# Mutating an antibody Fv against a Bacteroidota acyl-CoA thioesterase

The target was an acyl-CoA thioesterase from Bacteroidota, possibly a single domain of it.

Target sequence: MPRIRINLPEQRLDSFIIPVRITDLNYGNHVSNNAIVEIIHEARFKFFQEFGFTELNAGGIALIMSDLSVEFKNECFYGDLLEVELYAGEISRVGFELFYKIFSKRNGNIILIALAKTTMVGFDYEDKKVKALPALLKNILAS

Starting Fv, with heavy (HC) and light (LC) chains each numbered sequentially: VH: EVQLVESGGGLVQPGGSLRLSCAASGFTFSDKFMVWVRQAPGKGLEWVAFIDSDGGTTYYADTMKGRFTISRDNSKNTLYLQMNSLRAEDTAVYYCTRLYFYGRYLDVWGQGTLVTVSS VL: DIQMTQSPSSLSASVGDRVTITCSASSSVTYVYWYQQKPGKSPKPWIYRTSNLESGVPSRFSGSGSGTDFTLTISSLQPEDFATYYCQHFYRFQFTFGQGTKVEIK

A model of the two together, with the target as the first chain:
Amino acid sequence: MPRIRINLPEQRLDSFIIPVRITDLNYGNHVSNNAIVEIIHEARFKFFQEFGFTELNAGGIALIMSDLSVEFKNECFYGDLLEVELYAGEISRVGFELFYKIFSKRNGNIILIALAKTTMVGFDYEDKKVKALPALLKNILAS
Amino acid sequence: EVQLVESGGGLVQPGGSLRLSCAASGFTFSDKFMVWVRQAPGKGLEWVAFIDSDGGTTYYADTMKGRFTISRDNSKNTLYLQMNSLRAEDTAVYYCTRLYFYGRYLDVWGQGTLVTVSS
Amino acid sequence: DIQMTQSPSSLSASVGDRVTITCSASSSVTYVYWYQQKPGKSPKPWIYRTSNLESGVPSRFSGSGSGTDFTLTISSLQPEDFATYYCQHFYRFQFTFGQGTKVEIK
Repeated sequence: MPRIRINLPEQRLDSFIIPVRITDLNYGNHVSNNAIVEIIHEARFKFFQEFGFTELNAGGIALIMSDLSVEFKNECFYGDLLEVELYAGEISRVGFELFYKIFSKRNGNIILIALAKTTMVGFDYEDKKVKALPALLKNILAS
Repeated sequence: EVQLVESGGGLVQPGGSLRLSCAASGFTFSDKFMVWVRQAPGKGLEWVAFIDSDGGTTYYADTMKGRFTISRDNSKNTLYLQMNSLRAEDTAVYYCTRLYFYGRYLDVWGQGTLVTVSS
Repeated sequence: DIQMTQSPSSLSASVGDRVTITCSASSSVTYVYWYQQKPGKSPKPWIYRTSNLESGVPSRFSGSGSGTDFTLTISSLQPEDFATYYCQHFYRFQFTFGQGTKVEIK
């Protein structure tokens, strides 16, 4: 059976350092799978925040997530500083892909923790409809 | 080989107008966000204006009070700054700059063009 | 609006001295950027994303900080380091510069 394989695109958008919190751990003292999803959300929020955007208002429209894929690679632990790199994938009239590379440095080695992809779609909550992305947002993602 | 070359500076009377040009070469101009920065003689750097890659979005420093207009012609690889209602405090070297988007800083600077506003 | 305040406005130091320039933001920022400008020249990018040296920048330079307080440090001042240094913040496609710190060699 084919398994999910995430290949990072070339368009790197940003990078953030996100510390592992005690609430990110499971009973095995490892970062939980659910915590990875929360960590990529934090990175996405920080990225948009620099432009004065939120997921409720990204240049005049809202964004909703239509899908999420995660490829788990290695464990990470309390006190680790995770680096999350964001990449832009395909951009359409109404949506775009974001890719995430999550890694940590230990003893000078780079440890890949996870790869992820989210598909984001422009949405108008008043009309309850998918909407075209603003030009500025598309230009940011293509830059 | 990446270059930005400003032109159009000079002496102008208060209340006058001037248009600066910036010729870009060595990179795909239509892919890049561009910025004007100025520096009054003996003073620090001051942001003037921003324009996105297609020219559809612009932002200005509050001190420009709608007197300045940034624009671009991607077919000519040229950035412009239209300056109207000039005042003595607009006297400065004006730099054309390119935004390195990943890093959020200005990676390429022209040599600048001097604008002097004096009677 | 976030304001960036540099300290000191100017300093004089001897070759070999350790020099520290500070940049304080009026509210928390993620990264600051540093530029070097020599007299009669355009500014050059110097340090990006708080702590990363641009290509060609000597290893005696370093950047650090978080939140509201950031520094540029020269571990052993050299005559070619005579310049004015500017910090910068980016938000909503707006660029805020500190007022600059002029470094002079005694």

Every structure below, like every gain, loss or lack of change, was computed rather than measured.

## Design 1

LC Tyr31Leu/Tyr91Lys gave a predicted loss, so the starting Fv remained the parent. LC Tyr31 had hydrogen-bonded to the backbone of target Ser15, whereas leucine, with no hydroxyl, found no lasting partner. LC Tyr91 had rested against target Glu50 and Gly52, while lysine only grazed Gln49 and Glu50. Losing either ring could have been responsible.

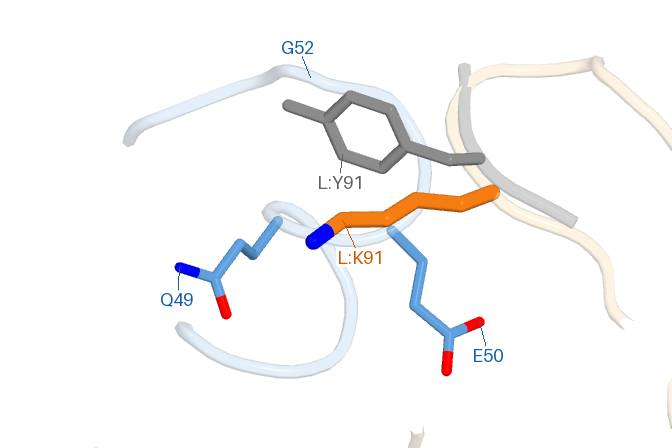
LC Tyr91Lys near target Gln49, Glu50 and Gly52, with the old side chain gray, the new one orange and target residues blue. In every panel, a dashed line is a polar contact in that particular model; a bond that most other predictions lack is treated as absent in the text.

## Design 2

Predicted affinity fell with LC Phe90Tyr/Phe93Tyr. LC Tyr90 traded contact with target Phe51 for a hydrogen bond to Glu50. LC Tyr93 stayed against target Phe51 and Ile140 but lost Leu136. Nearby, LC Arg92 rearranged its hydrogen bonds and HC Arg104 left target Phe51. A hydroxyl at LC position 93 may have suited this nonpolar patch poorly, though the mutations were not tested separately.

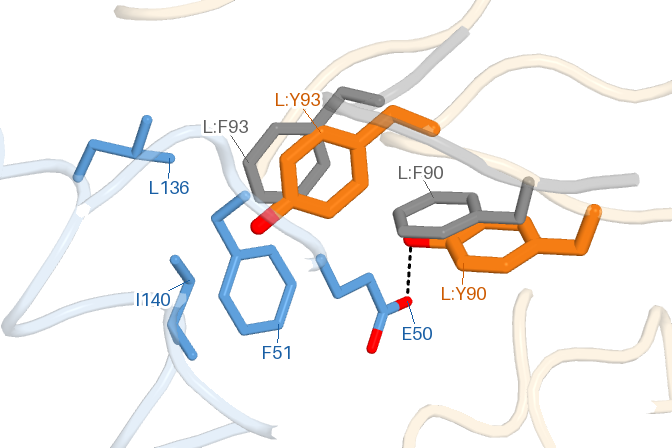
LC Phe90Tyr/Phe93Tyr with target Glu50, Phe51, Leu136 and Ile140.

## Design 3

HC Asp52Ser/Asp54Pro/Tyr102Asp with LC Arg49Lys was strongly disfavored by the calculation. HC positions 52 and 54 lost their hydrogen bonds to target Asn139. HC Tyr102 had lain along target Arg12, Leu13 and Asp14. Aspartate there formed a salt bridge with Arg12 but sat near Asp14, where repulsion probably offset the benefit. LC Lys49 preserved the salt bridge to target Asp14 but not arginine's bond to the Ser15 backbone.

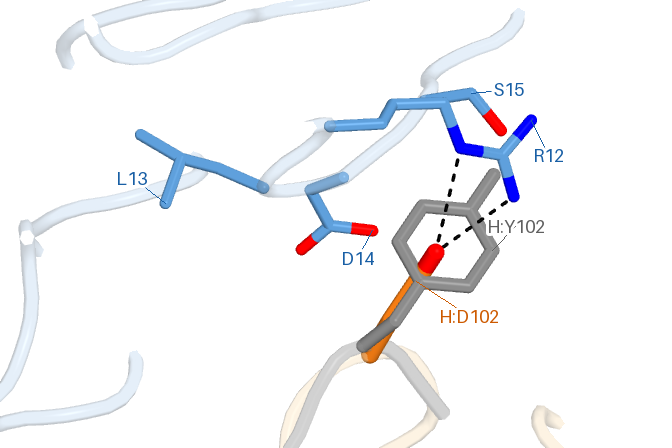
HC Tyr102Asp beside target Arg12, Leu13, Asp14 and Ser15.

## Design 4

A large predicted loss followed HC Asp52Leu/Phe101Lys with LC Arg49Pro/Arg92Phe. The complex could not be modelled reliably, leaving only the old contacts as clues. Lysine would have brought a charge to where HC Phe101 met target Phe51, Ile140 and Ser143, a largely nonpolar site. Neither could leucine and proline reproduce the side-chain bonds from HC Asp52 to target Asn139 and from LC Arg49 to target Asp14.

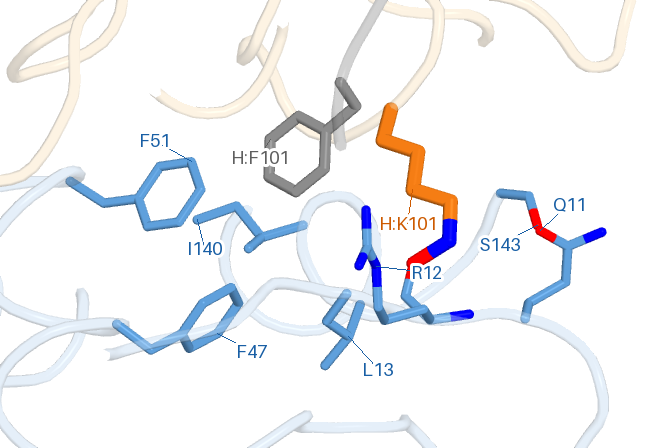
HC Phe101Lys among target Leu13, Phe47, Phe51, Ile140 and Ser143.

## Design 5

HC Asp54Gln/Phe101Tyr with LC Phe90Tyr/Phe93Thr was expected to hurt badly. Its placement on the target was uncertain. In the parent, each of the replaced phenylalanines had touched target Phe51, so adding hydroxyls and shrinking LC position 93 plausibly disrupted the hydrophobic cluster around that ring.

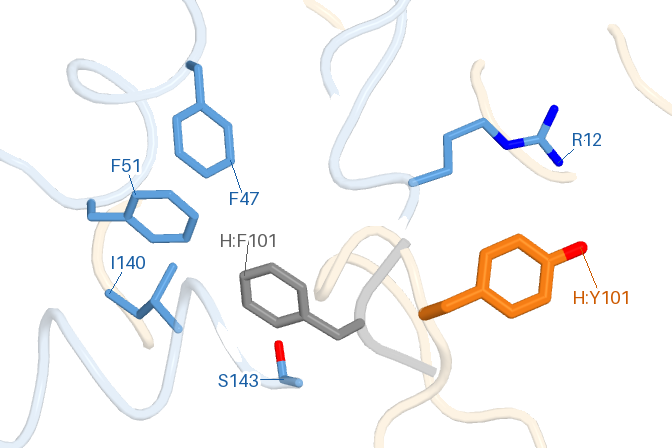
HC Phe101Tyr, overlaid on the parent's pose, with target Phe47, Phe51, Ile140 and Ser143.

## Design 6

With HC Thr57Met/Tyr102Val, predicted affinity fell sharply. HC Met57 touched target Leu136 just as threonine had. HC Val102, however, only brushed target Arg12 and Leu13 and no longer reached Asp14. The short, branched side chain covered less of this stretch than tyrosine, making it the likelier cause.

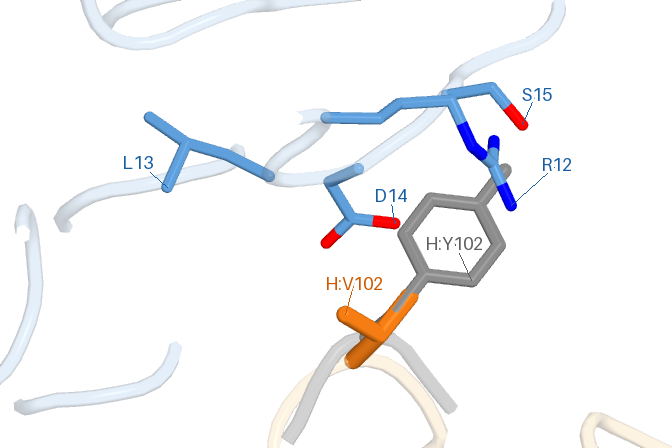
HC Tyr102Val beside target Arg12, Leu13 and Asp14.

## Design 7

The calculation strongly disfavored HC Phe33Val/Asp52Leu/Asp54Tyr with LC Phe93Ile. No dependable binding geometry emerged. HC Phe33, Asp52 and Asp54 had all engaged target Asn139, and LC Phe93 had covered target Phe51, Leu136 and Ile140. Changing so many partners of the same target helix at once may have left it poorly held.

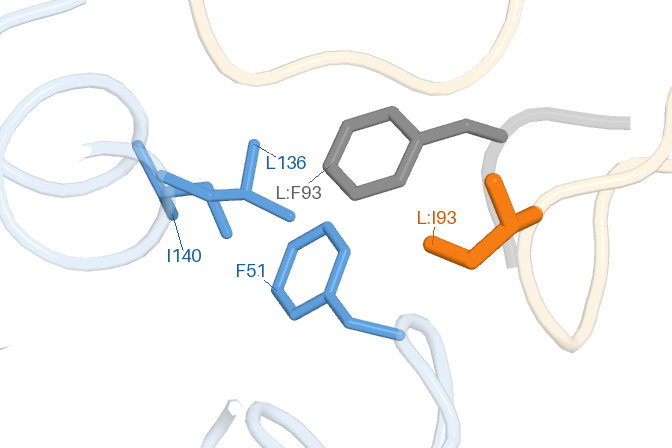
LC Phe93Ile, overlaid on the parent's pose, with target Phe51, Leu136 and Ile140.

## Design 8

HC Tyr102Gln with LC Arg49Leu produced a large predicted loss. HC Gln102 left target Arg12, Leu13 and Asp14 for Gln11 and Ser143, hydrogen-bonding to the latter. LC Leu49 made no persistent contact, giving up the salt bridge to target Asp14 and the bond to the Ser15 backbone. The new bonds apparently could not make up for releasing that strand.

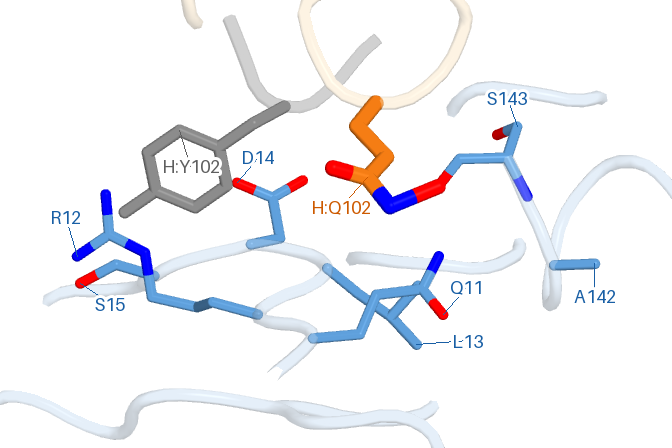
HC Tyr102Gln with target Gln11, Arg12, Leu13, Asp14 and Ser143.

## Design 9

Predicted affinity dropped steeply for HC Phe33Tyr/Tyr102Leu. HC Tyr33 gained a hydrogen bond to the backbone of target Asn139 but lost Ile140, and HC Leu102 reached target Arg12 and Leu13 but not Asp14. Neighboring hydrogen bonds were reshuffled, while HC Thr57 left target Leu136 and HC Arg104 left target Phe51. The lost nonpolar contact may have outweighed what was added.

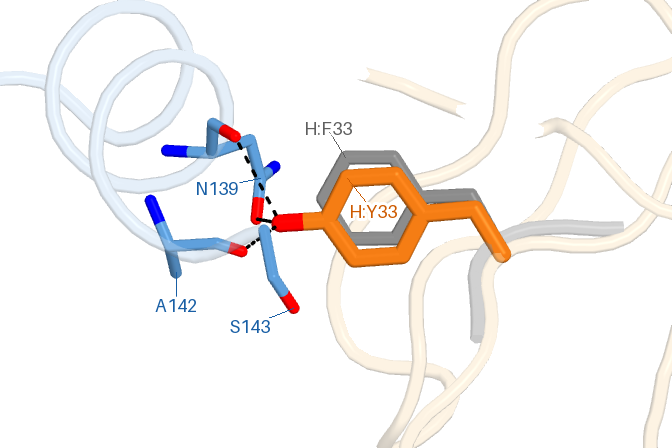
HC Phe33Tyr near target Asn139, Ala142 and Ser143, with the parent overlaid on the new pose.

## Design 10

LC Glu54Leu/Arg92Ala gave a predicted gain, and this design became the parent. LC Ala92 gave up arginine's contacts with target Phe51 and Gly52 but kept the main-chain hydrogen bond to Glu50, which needs no long side chain. HC Tyr102 also gained a hydrogen bond to target Arg12.

LC position 54 had no stable target contact before or after, so any contribution from it was presumably indirect. Alanine may have spared the cost of confining a flexible, charged arginine, but the contacts did not establish which mutation helped.

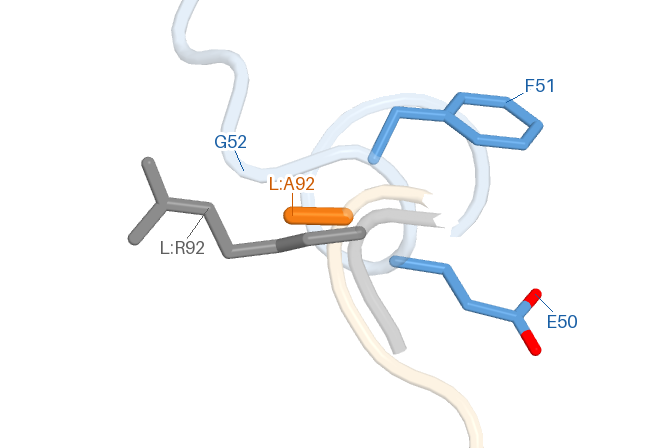
LC Arg92Ala beside target Glu50, Phe51 and Gly52.

## Design 11

Against the new parent, HC Ser53Arg/Tyr59Glu with LC Tyr33Phe/Arg49Gln was expected to hurt. HC Arg53 made fuller contact than serine, reaching target Asn139 and Ala142. Meanwhile, HC position 59 and LC position 33 lost their faint contacts with target Leu136 and Glu50, respectively, and HC Phe33 left target Ile140. LC Arg49 had formed salt bridges with target Asp14 and Glu50. Neutral glutamine only hydrogen-bonded to Asp14, probably a poorer match for this acidic site.

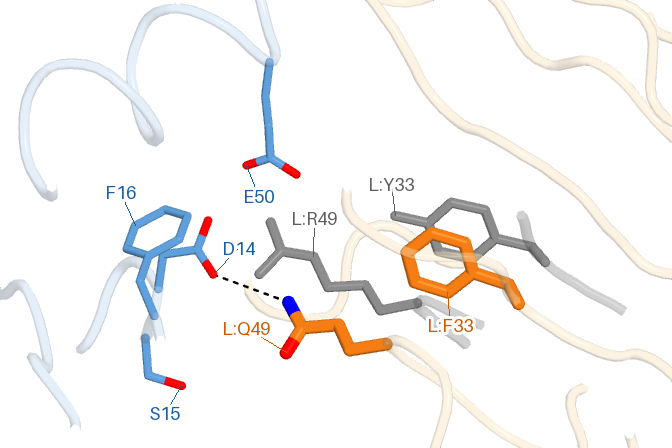
LC Tyr33Phe/Arg49Gln with target Asp14, Ser15, Phe16 and Glu50.

## Design 12

HC Leu99Phe with LC Tyr91Leu left predicted affinity about level, and the parent was kept. Neither residue at HC position 99 consistently touched the target. LC Leu91 leaned on target Glu50 where tyrosine had leaned on Gly52, suggesting an even exchange and no strict need for a ring there.

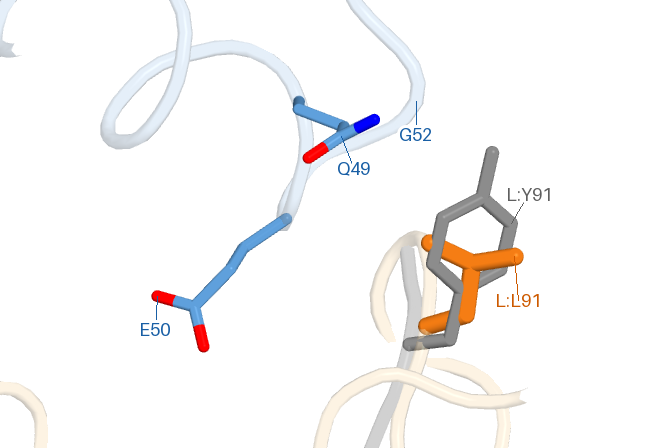
LC Tyr91Leu near target Gln49, Glu50 and Gly52.

## Design 13

Predicted affinity rose with HC Asp31Lys/Phe33Leu/Phe101Ile plus LC Phe90Tyr, and all were carried forward into the new parent. HC Ile101 lost target Phe47 but retained Phe51, Ile140 and Ser143, so an aliphatic side chain seemed sufficient there. HC Leu33 kept target Asn139 but not Ile140, and HC Lys31 came just within reach of target Asn139 and Ser143. LC Tyr90 turned a simple contact with target Glu50 into a hydrogen bond to its backbone.

Elsewhere, HC Lys32 bonded to the backbone of target Ser143 and HC Phe50 met target Leu136. HC Asp52 and Asp54 lost their bonds to target Asn139, as did HC Tyr102 to target Arg12. No single mutation could be credited for this reorganization, and LC Phe90Tyr had also appeared in the disfavored designs 2 and 5.

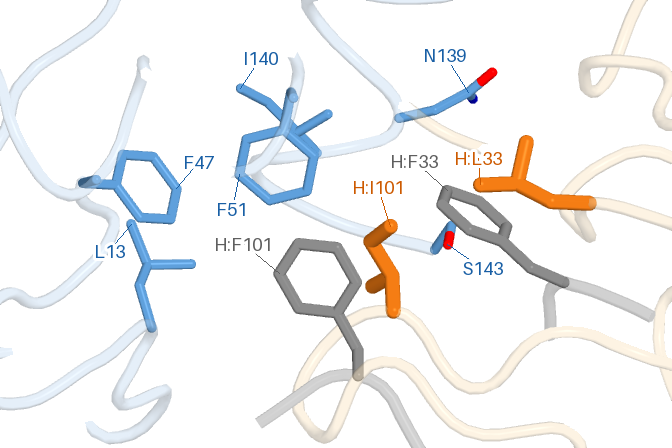
HC Phe33Leu/Phe101Ile with target Phe47, Phe51, Asn139, Ile140 and Ser143.

## Design 14

LC Tyr91Glu/Ala92Tyr brought a large predicted loss. Without a trustworthy model of the complex, the reasons remained tentative. LC Tyr91 had skimmed target Gln49, Glu50 and Gly52, so glutamate there may have been repelled by Glu50. LC Ala92 had sat against target Phe51, and a bulky tyrosine could have disturbed its main-chain bond to Glu50.

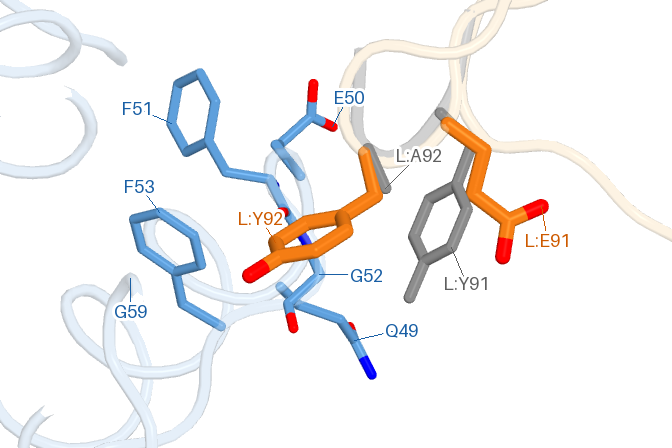
LC Tyr91Glu/Ala92Tyr, overlaid on the parent's pose, with target Gln49, Glu50, Phe51 and Gly52.

## Design 15

The calculation was roughly indifferent to HC Leu33Phe/Tyr102Pro/Arg104Ser with LC Tyr91Gly, so the parent stayed. HC Arg104 had formed salt bridges with target Asp14 and Glu50, bonded to the Leu13 backbone and touched Phe51. Serine offered only a hydrogen bond to Glu50. HC Pro102 kept target Leu13 but lost Gln11 and Ser143, and LC position 91 remained marginal.

The Fv also shifted. The restored HC Phe33 covered target Leu136, Asn139 and Ile140, and HC Asp52 and Asp54 regained their bonds to Asn139, although HC Lys32 and Phe50 lost their contacts. A closer fit on that helix may have balanced the losses.

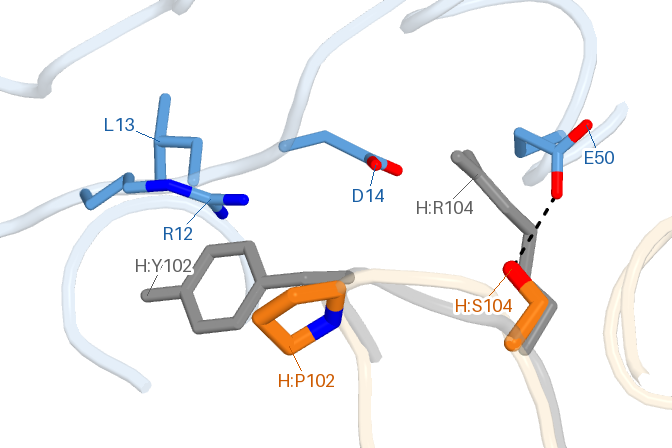
HC Tyr102Pro/Arg104Ser near target Arg12, Leu13, Asp14 and Glu50, with the parent overlaid on the new pose.

## Design 16

HC Tyr102Phe with LC Tyr31Gly/Ala92Val/Phe93Tyr was expected to hurt greatly. The Fv moved on the target. HC Phe102, lacking a hydroxyl, still touched target Gln11 and Leu13 but no longer bonded to Ser143. HC Lys32 also released Ser143, and HC Ser53 lost its main-chain bond to target Asn139.

LC Gly31 lost contact with target Glu50, and LC Val92 lost the main-chain bond to it. LC Tyr93 kept target Phe51 but not Phe53, Leu136 or Ile140, echoing design 2. The damage was probably shared among several sites.

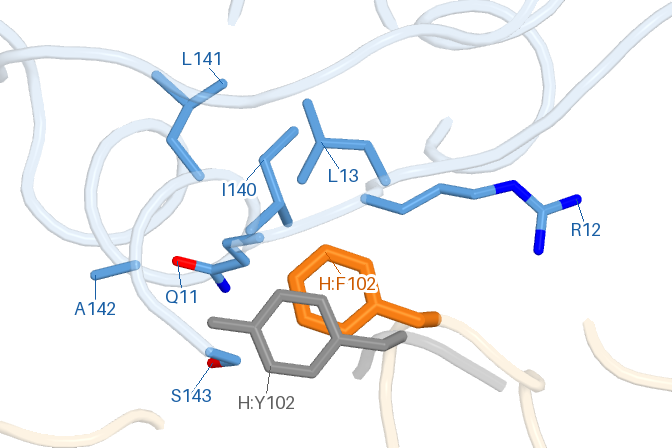
HC Tyr102Phe with target Gln11, Arg12, Leu13 and Ser143.

## The resulting Fv

Design 13 was the best overall, with a large predicted gain over the start and a confidently modelled interface. It carried HC Asp31Lys/Phe33Leu/Phe101Ile and LC Glu54Leu/Phe90Tyr/Arg92Ala.

Final sequence: VH: EVQLVESGGGLVQPGGSLRLSCAASGFTFSKKLMVWVRQAPGKGLEWVAFIDSDGGTTYYADTMKGRFTISRDNSKNTLYLQMNSLRAEDTAVYYCTRLYIYGRYLDVWGQGTLVTVSS VL: DIQMTQSPSSLSASVGDRVTITCSASSSVTYVYWYQQKPGKSPKPWIYRTSNLLSGVPSRFSGSGSGTDFTLTISSLQPEDFATYYCQHYYAFQFTFGQGTKVEIK

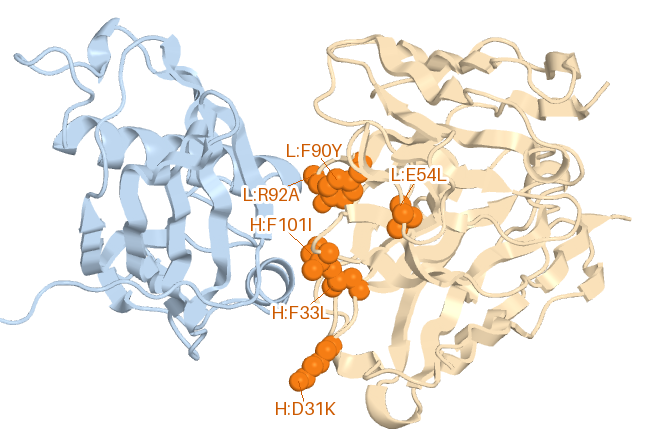
The whole final complex, with the target pale blue, the Fv pale orange and side chains that differ from the start as orange spheres.

## What the predictions favor against this target

Because mutations always came in groups, these preferences are inferences. The predictions favor nonpolar side chains over target Phe51, Leu136 and Ile140: phenylalanine at LC position 93, and isoleucine or phenylalanine at HC position 101. Every design that replaced LC Phe93, or put a charge or hydroxyl at HC position 101, was disfavored.

The acidic target residues Asp14 and Glu50 appear to suit arginine, especially LC Arg49, whose replacement always accompanied a predicted loss, even with lysine. HC Arg104 serves the same site, and HC Tyr102 covers target Leu13 while offering a hydrogen bond. Replacing that tyrosine usually came with a large predicted loss, although design 15 dispensed with both HC residues in a shifted pose at little net cost.

Along the backbone of target Glu50, the favored combination is a hydrogen-bonding LC Tyr90 and a small LC Ala92. Around target Asn139 there is more latitude: leucine or phenylalanine at HC position 33, with polar partners among HC positions 52 to 54. The predictions argue against acidic side chains near target Asp14 or Glu50, aromatic or branched ones at LC position 92, and hydrogen bonds gained by uncovering the hydrophobic patch.